# Antibody replacements against a Bacillaceae diaminopimelate epimerase

A glutamate sits on a strand of the target, a diaminopimelate epimerase from Bacillaceae, with leucine and phenylalanine side chains nearby. The starting design, an antibody Fv, meets this charge with its heavy-chain loops. All structures and effects described here are predictions, and none rests on a binding measurement.

Target sequence: MNYLFHFETMKVVMIMKEEYRFRFQVHKVEESGDEYQSRDVTVFARIYNNKKDLICEGLFRVRFNAIGIYPFPADVAELISSKHLQRLLLMELKRYIKPQRKYLTPGEYKPVW

Starting design: VH: EVQLVQSGAEVKKPGESLKISCKGSGYTFDDLYIGWVRQMPGKGLEWMGYIFPGFSSTRYSEKFKVQVTISADKSISTAYLQWSSLKASDTAMYYCARSGGRSGSFSRFAVWGQGTLVTVSS VL: DIVMTQTPLSLSVTPGQPASISCRSSQSLVNIDVKTKLHWYLQKPGQSPQLLIYEISNRASGVPDRFSGSGSGTDFTLKISRVEAEDVGVYYCMQEYNVRATFGQGTKVEIK

Here is the predicted structure of the unmutated complex.
Amino acid sequence: MNYLFHFETMKVVMIMKEEYRFRFQVHKVEESGDEYQSRDVTVFARIYNNKKDLICEGLFRVRFNAIGIYPFPADVAELISSKHLQRLLLMELKRYIKPQRKYLTPGEYKPVW
Amino acid sequence: EVQLVQSGAEVKKPGESLKISCKGSGYTFDDLYIGWVRQMPGKGLEWMGYIFPGFSSTRYSEKFKVQVTISADKSISTAYLQWSSLKASDTAMYYCARSGGRSGSFSRFAVWGQGTLVTVSS
Amino acid sequence: DIVMTQTPLSLSVTPGQPASISCRSSQSLVNIDVKTKLHWYLQKPGQSPQLLIYEISNRASGVPDRFSGSGSGTDFTLKISRVEAEDVGVYYCMQEYNVRATFGQGTKVEIK
Repeated sequence: MNYLFHFETMKVVMIMKEEYRFRFQVHKVEESGDEYQSRDVTVFARIYNNKKDLICEGLFRVRFNAIGIYPFPADVAELISSKHLQRLLLMELKRYIKPQRKYLTPGEYKPVW
Repeated sequence: EVQLVQSGAEVKKPGESLKISCKGSGYTFDDLYIGWVRQMPGKGLEWMGYIFPGFSSTRYSEKFKVQVTISADKSISTAYLQWSSLKASDTAMYYCARSGGRSGSFSRFAVWGQGTLVTVSS
Repeated sequence: DIVMTQTPLSLSVTPGQPASISCRSSQSLVNIDVKTKLHWYLQKPGQSPQLLIYEISNRASGVPDRFSGSGSGTDFTLKISRVEAEDVGVYYCMQEYNVRATFGQGTKVEIK
């Protein structure tokens, strides 16, 4: 397993009917300190509407461990008022982290841009 | 306990460069936005732009976009506002301010610096 | 940029009486996807600004309940139910929309 895939992770996600575009970048990974040896990933996200306007950006945490992947709903609810967008963002954060779990080791990650 | 401490007052001449600072303490500097706000003598507040220090990601008000540079040095928890060539019209009080929440908007300025007075006399 | 227009620009109030400050945006601040980011700040004489109200109607920590915010779309209001001597200063609204922000021009509140 090679660390070269860890330090630049960026995903553009197009949702059904192209309502939103998400750009994700891992900011940092920390040990959560719980009994499941969970890691907390802080993701920087930019959210664009269908007119390509950047409508918001912010930091969203995702916890993962051997059991599963758990975005923090409170982080999303603090910024996003639309329940539809909240569910989409939570789902896409989970999808973004899932294939990267093996590579998301504790530390700070360099920006892609 | 959270503080933003700005550098001291400056008296400058037109054409000189200047870099003023804003040092954050009592929180994780890389996780929150720092905004810069200008107040000309006897005038209102003007938003200049922000930096997210974790990525050195900046955005500027259109008015200030080519007039100033916003930067940060995360190793010393310090944000900067910089001019390459000052004008008399840059005479103002300059505030830095930190955003409120971890995932919140950049414009909810929960913590403010004390201000830096910049005087540029011709 | 979105222009924020405050009215009145100056307000002289008898202590104990209510005050109301209006802030109007040049375009709707409603974004159905994200919270409307309209904030109110007070700058007391000789001081840095301080956050009073964020996201239209939420009082910041330590702000008395005599301060309230309301509005939607293009029209927003800050109300002070009973003005006190410590409320003197300049009040600013501020909007954030699509990661850009602007202040209103300010409303100076004085005691008669």

Numbering runs sequentially along each chain and follows no antibody scheme. The glutamate is target E57.

## Heavy-chain Y33->F

With heavy-chain Y33->F in CDR-H1, the modelled interaction gets stronger. The tyrosine lies against target E57 and hydrogen-bonds to it. Phenylalanine keeps only the packing, and heavy-chain Y50 now presses on E57 too. The hydroxyl may be dispensable because the glutamate has other polar partners. The replacement is kept.

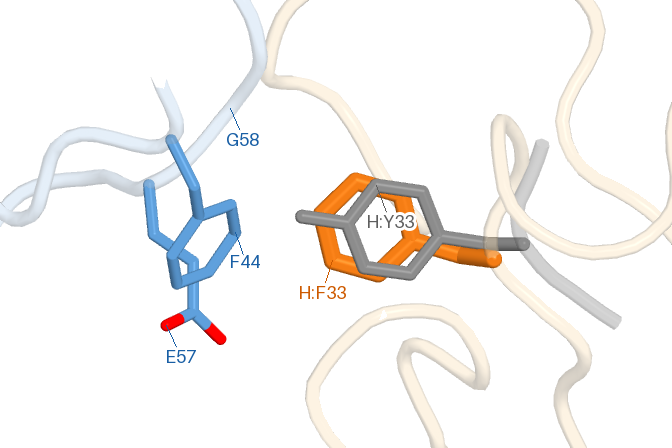
Heavy-chain Y33->F beside target F44, E57 and G58, with the old side chain gray, the new one orange and target residues blue. Only one of the repeated predictions is pictured each time, with dashes for its possible hydrogen bonds; the discussion ignores those that don't recur across predictions.

## Light-chain N98->S

The calculation disfavors light-chain N98->S in CDR-L3. Asparagine rests on target I55, whereas serine hydrogen-bonds to the backbone of target L54. Among other shifts, light-chain V34 and V99 leave target C56 for its neighbors. The new bond apparently fails to repay the disturbed packing, and asparagine stays.

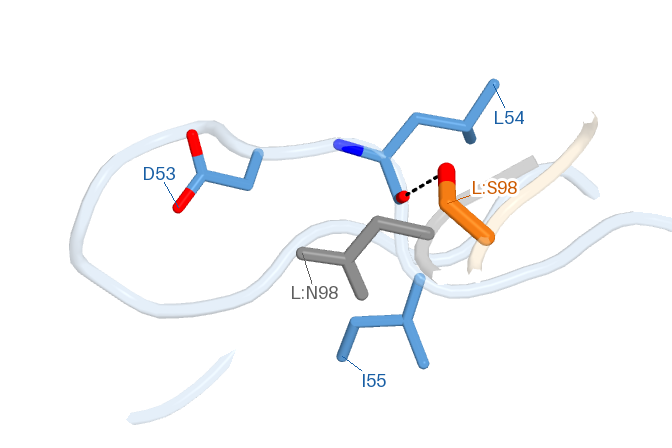
Light-chain N98->S with target D53, L54 and I55.

## Heavy-chain R59->D

Heavy-chain R59->D, in CDR-H2, is far less likely to bind, by the model. Arginine forms a salt bridge with target E57, despite lying near the positive target R46. Aspartate holds no lasting contact, and light-chain CDR-L3 loses packing on target I55 and C56, although heavy-chain R108 picks up a bridge to E57. Bringing a negative charge near that glutamate plausibly contributes to the cost. Arginine is retained.

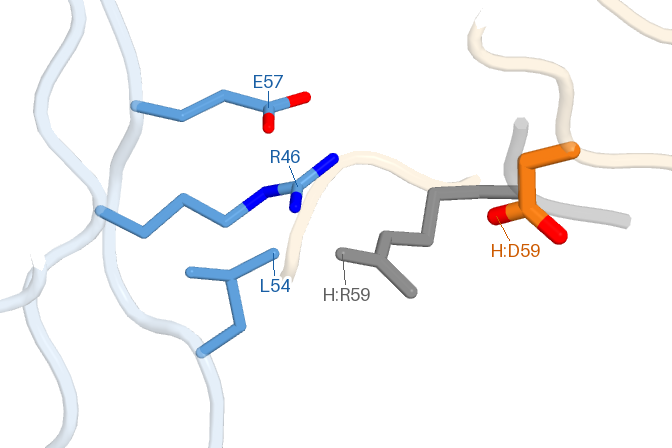
Heavy-chain R59->D with target R46, L54 and E57.

## Light-chain V99->T

Light-chain V99->T in CDR-L3 leaves the modelled interaction about the same. Threonine, branched like valine, preserves the packing on target L54 and C56 and adds a hydrogen bond to the L54 backbone. The salt bridge from heavy-chain R59 to target E57 disappears, perhaps offsetting that gain. Valine stays.

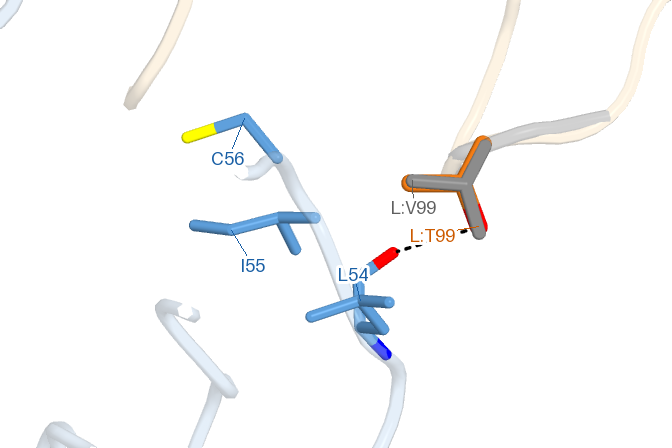
Light-chain V99->T beside target L54, I55 and C56.

## Heavy-chain F52->V

The calculation is indifferent to heavy-chain F52->V in CDR-H2. The ring covers target F44 and L59, while valine reaches only F44. New contacts elsewhere, including a salt bridge from heavy-chain K74 to target E108, may compensate. The mutant is set aside.

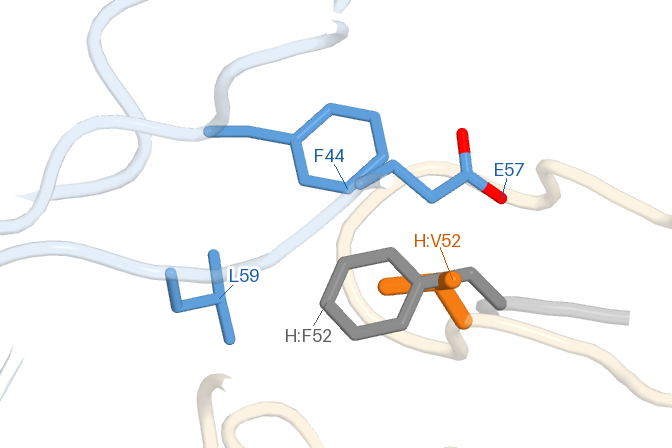
Heavy-chain F52->V with target F44, E57 and L59.

## Heavy-chain D30->N and light-chain I32->V

Together, heavy-chain D30->N and light-chain I32->V are computed to be roughly neutral. In CDR-H1, asparagine turns a like-charge approach to target E108 into a hydrogen bond. In CDR-L1, the backbone hydrogen bond to target S81 gives way to glancing contact with S81 and S82. The effects could cancel or both be small, and neither replacement is kept.

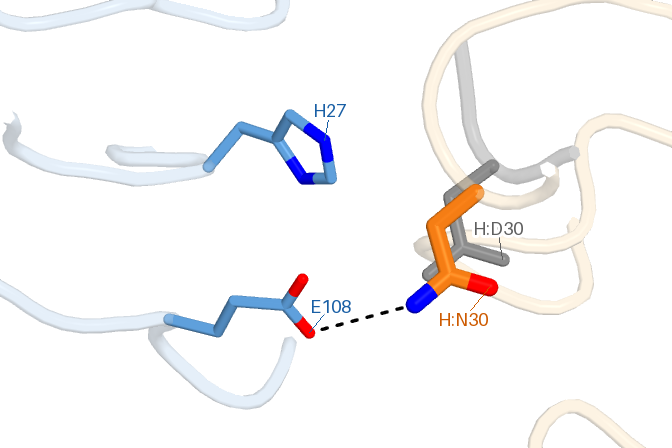
Heavy-chain D30->N with target H27 and E108.

## Light-chain K37->F

Light-chain K37->F in CDR-L1 is favored by the calculation. Lysine only grazes target C56 and L79, but phenylalanine settles against L79, a helix residue. A nonpolar ring probably suits this leucine better than a flexible, charged side chain does. Although light-chain E55 now lies near the like charge of target E78, this mutant becomes the best design so far.

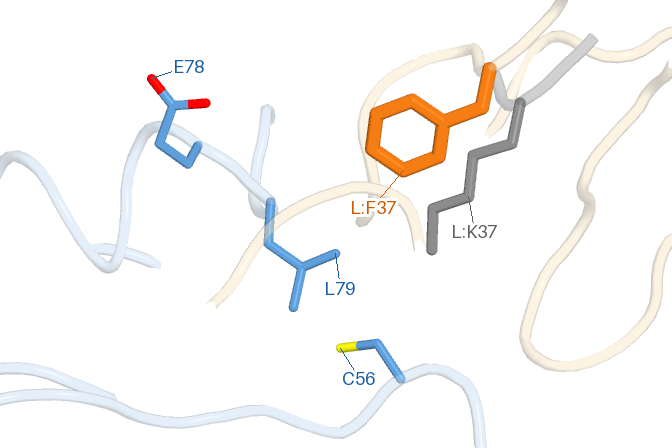
Light-chain K37->F beside target C56, E78 and L79.

## Light-chain E96->F

Predicted binding hardly moves with light-chain E96->F in CDR-L3. Neither side chain engages the target consistently. Indirect changes, such as a hydrogen bond from heavy-chain S103 to target E78, bring no net advantage, and the best design so far stands.

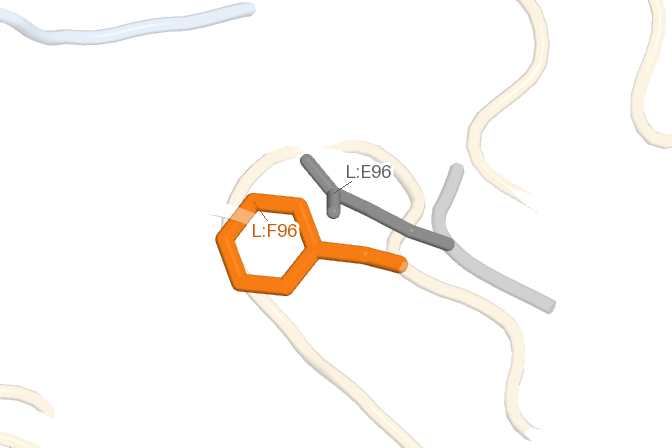
Light-chain E96->F, with no target residue near enough to draw.

## Heavy-chain R102->L

Heavy-chain R102->L in CDR-H3 is about as likely to bind, by the model, as the best design so far. Arginine leans on target L59 but sits near the positive target R61. Leucine removes that charge pairing and packs against both residues. The contacts do not explain why this brings no gain. Arginine remains.

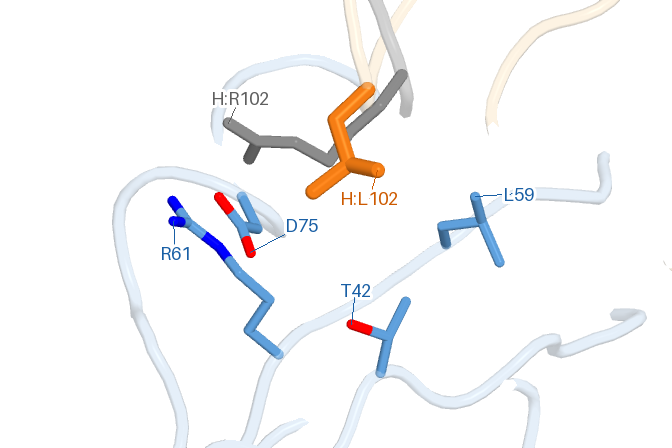
Heavy-chain R102->L among target T42, L59, R61 and D75.

## Heavy-chain Y50->N

Heavy-chain Y50->N in CDR-H2 makes little computed difference. Tyrosine both touches and hydrogen-bonds to target E57, and the shorter asparagine does neither. Neighbors may fill in, as light-chain V99 now meets target E57 and heavy-chain F33 meets target F44. The replacement is not carried forward.

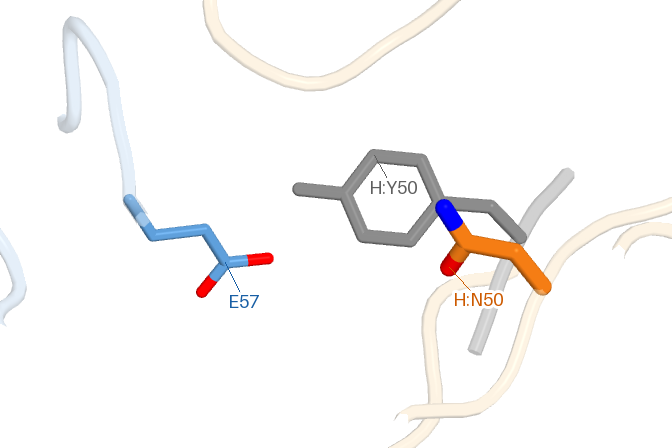
Heavy-chain Y50->N with target E57.

## Heavy-chain F106->P

Heavy-chain F106->P in CDR-H3 is computed to be favorable. Phenylalanine has no stable target contact, and proline merely brushes target E57. The new packing appears elsewhere: heavy-chain R102, S103 and F33 meet target R61, E78 and F44, respectively. Proline restricts the backbone, so it may hold the loop in a shape that presents its neighbors better. It joins the best design so far.

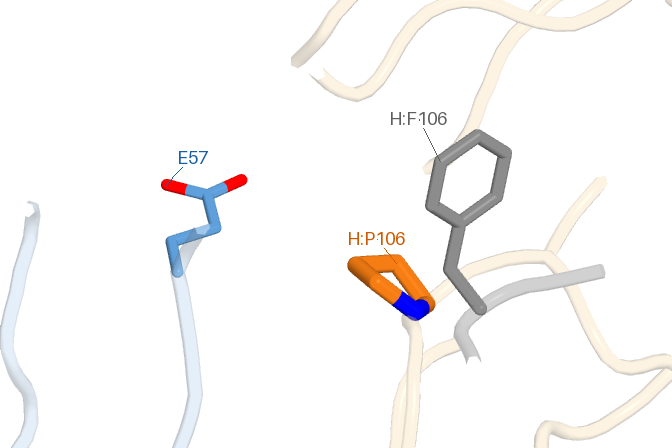
Heavy-chain F106->P near target E57.

## Light-chain D33->E

The modelled interaction is essentially unchanged by light-chain D33->E in CDR-L1. Glutamate loses the hydrogen bond to target Y20 but keeps the packing on target Y20, I55 and L85 and the backbone pairing with target S81 and S82. Either acid lies near target E18. Packing and backbone bonds seem to matter more here than side-chain length. Aspartate stays.

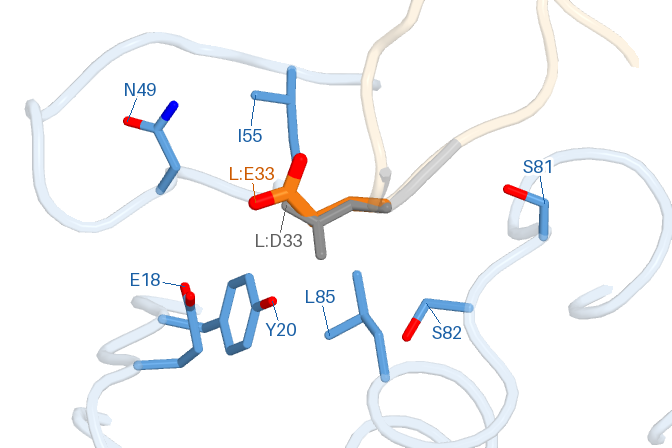
Light-chain D33->E among target E18, Y20, I55, S81, S82 and L85.

## Heavy-chain R102->L and light-chain V99->T

Combining heavy-chain R102->L with light-chain V99->T is neither favored nor disfavored by the calculation, as with each alone. Leucine keeps arginine's packing on target R61 and adds target L59, while threonine retains valine's contacts with target L54 and C56. Heavy-chain R59 again loses its bridge to target E57, which suggests that this loss alone cannot explain the large penalty of heavy-chain R59->D. Neither replacement is adopted.

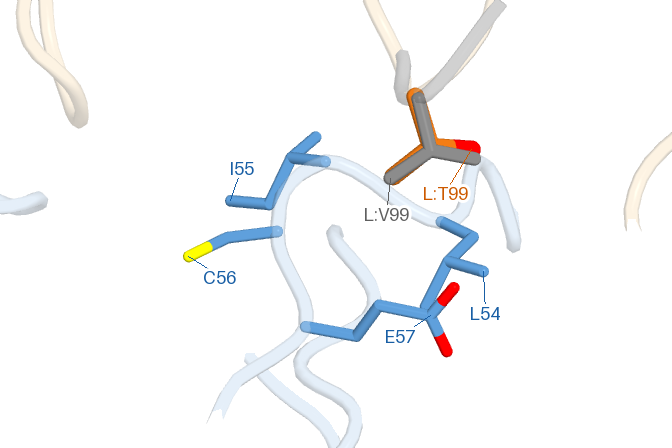
Light-chain V99->T with target L54, I55, C56 and E57.

## Heavy-chain L32->Y and light-chain E96->F

The mutant pairing heavy-chain L32->Y in CDR-H1 with light-chain E96->F is more likely to bind, by the model. Neither position holds a target contact before or after, so the effect is presumably indirect. Heavy-chain R102 gains contacts with target D75 and E78, and heavy-chain F33 with target E57, while some packing elsewhere is lost. Light-chain E96->F is neutral in an earlier design and the tyrosine is untested alone, so the credit stays with the pair. Both are kept.

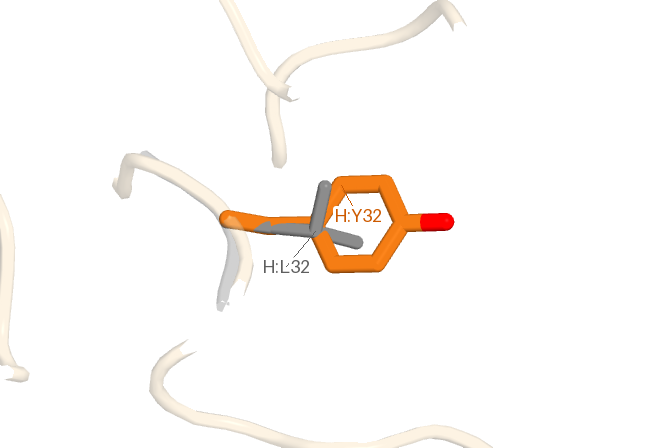
Heavy-chain L32->Y, with no target residue close enough to show.

## Heavy-chain F55->N

Heavy-chain F55->N in CDR-H2 leaves predicted binding about level. Phenylalanine spreads across target Q25, H27, F44, P111 and W113. Asparagine keeps the P111 contact and hydrogen-bonds to Q25, which may make up for the smaller covered surface. Phenylalanine is retained.

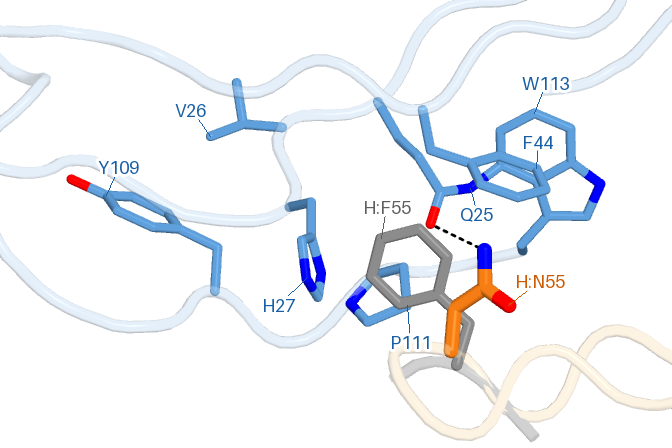
Heavy-chain F55->N with target Q25, H27, F44, P111 and W113.

## Heavy-chain F55->L

No clear computed change follows heavy-chain F55->L. Leucine reaches the same target residues as the ring, so this patch does not seem to require an aromatic partner. Elsewhere, heavy-chain R102 loses a salt bridge to target D75 and heavy-chain F33 leaves target E57. The mutant is not taken up.

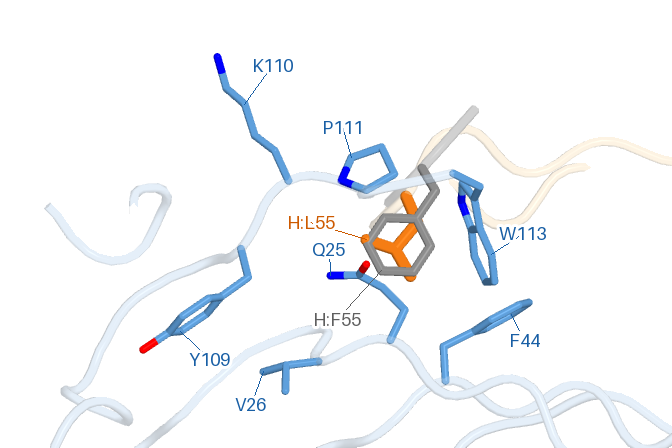
Heavy-chain F55->L with target Q25, F44, P111 and W113.

## Heavy-chain S103->L

With heavy-chain S103->L in CDR-H3, the modelled interaction holds steady. Serine hydrogen-bonds to target E78, pairs its backbone with target L59 and touches target L79. Leucine instead lies against target L59 and R61, while heavy-chain R102 gains a salt bridge to E78. The exchange appears roughly even, and serine stays.

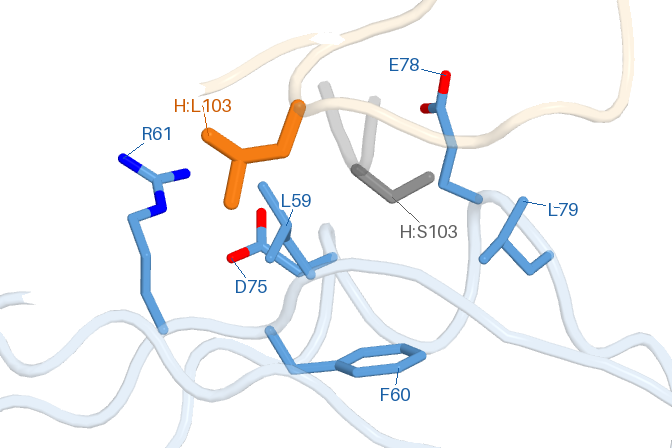
Heavy-chain S103->L among target L59, R61, E78 and L79.

## The best design overall

Final design: VH: EVQLVQSGAEVKKPGESLKISCKGSGYTFDDYFIGWVRQMPGKGLEWMGYIFPGFSSTRYSEKFKVQVTISADKSISTAYLQWSSLKASDTAMYYCARSGGRSGSPSRFAVWGQGTLVTVSS VL: DIVMTQTPLSLSVTPGQPASISCRSSQSLVNIDVKTFLHWYLQKPGQSPQLLIYEISNRASGVPDRFSGSGSGTDFTLKISRVEAEDVGVYYCMQFYNVRATFGQGTKVEIK

This design carries heavy-chain L32->Y, Y33->F and F106->P, with light-chain K37->F and E96->F. The calculation favors it over the start by a large margin, and its interface is predicted with confidence.

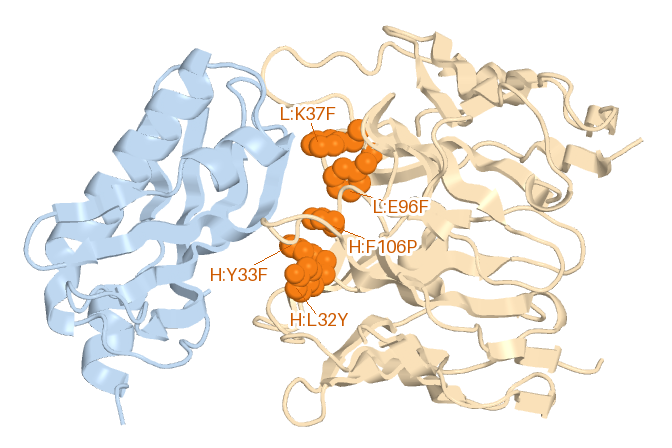
The final complex, with the target pale blue, the binder pale orange and side chains that differ from the start as orange spheres.

## What this target wants from a binder

Around target E57 and F44, the predictions favor nonpolar packing with a positive charge nearby: phenylalanine at heavy-chain 33 and arginine at heavy-chain 59. Heavy-chain F52 and F55 cover the adjoining surface, though each tolerates a smaller side chain, as does heavy-chain Y50. Heavy-chain D31 pairs with target H27 and K28, but no mutant tests it.

Along the target stretch from D75 to S82, the model prefers a hydrophobic ring at light-chain 37 against target L79, alongside backbone hydrogen bonds from light-chain 33 to 35. Heavy-chain R102 and S103 also contact this region, and either accepts leucine. Positions with little or no contact count too: proline at heavy-chain 106 is favored, as is heavy-chain Y32 together with light-chain F96, possibly through loop shape.

The predictions argue against aspartate at heavy-chain 59 above all, and against serine in place of light-chain N98, which packs against target I55. An added hydrogen bond or a removed like-charge pairing does not reliably strengthen the modelled interaction.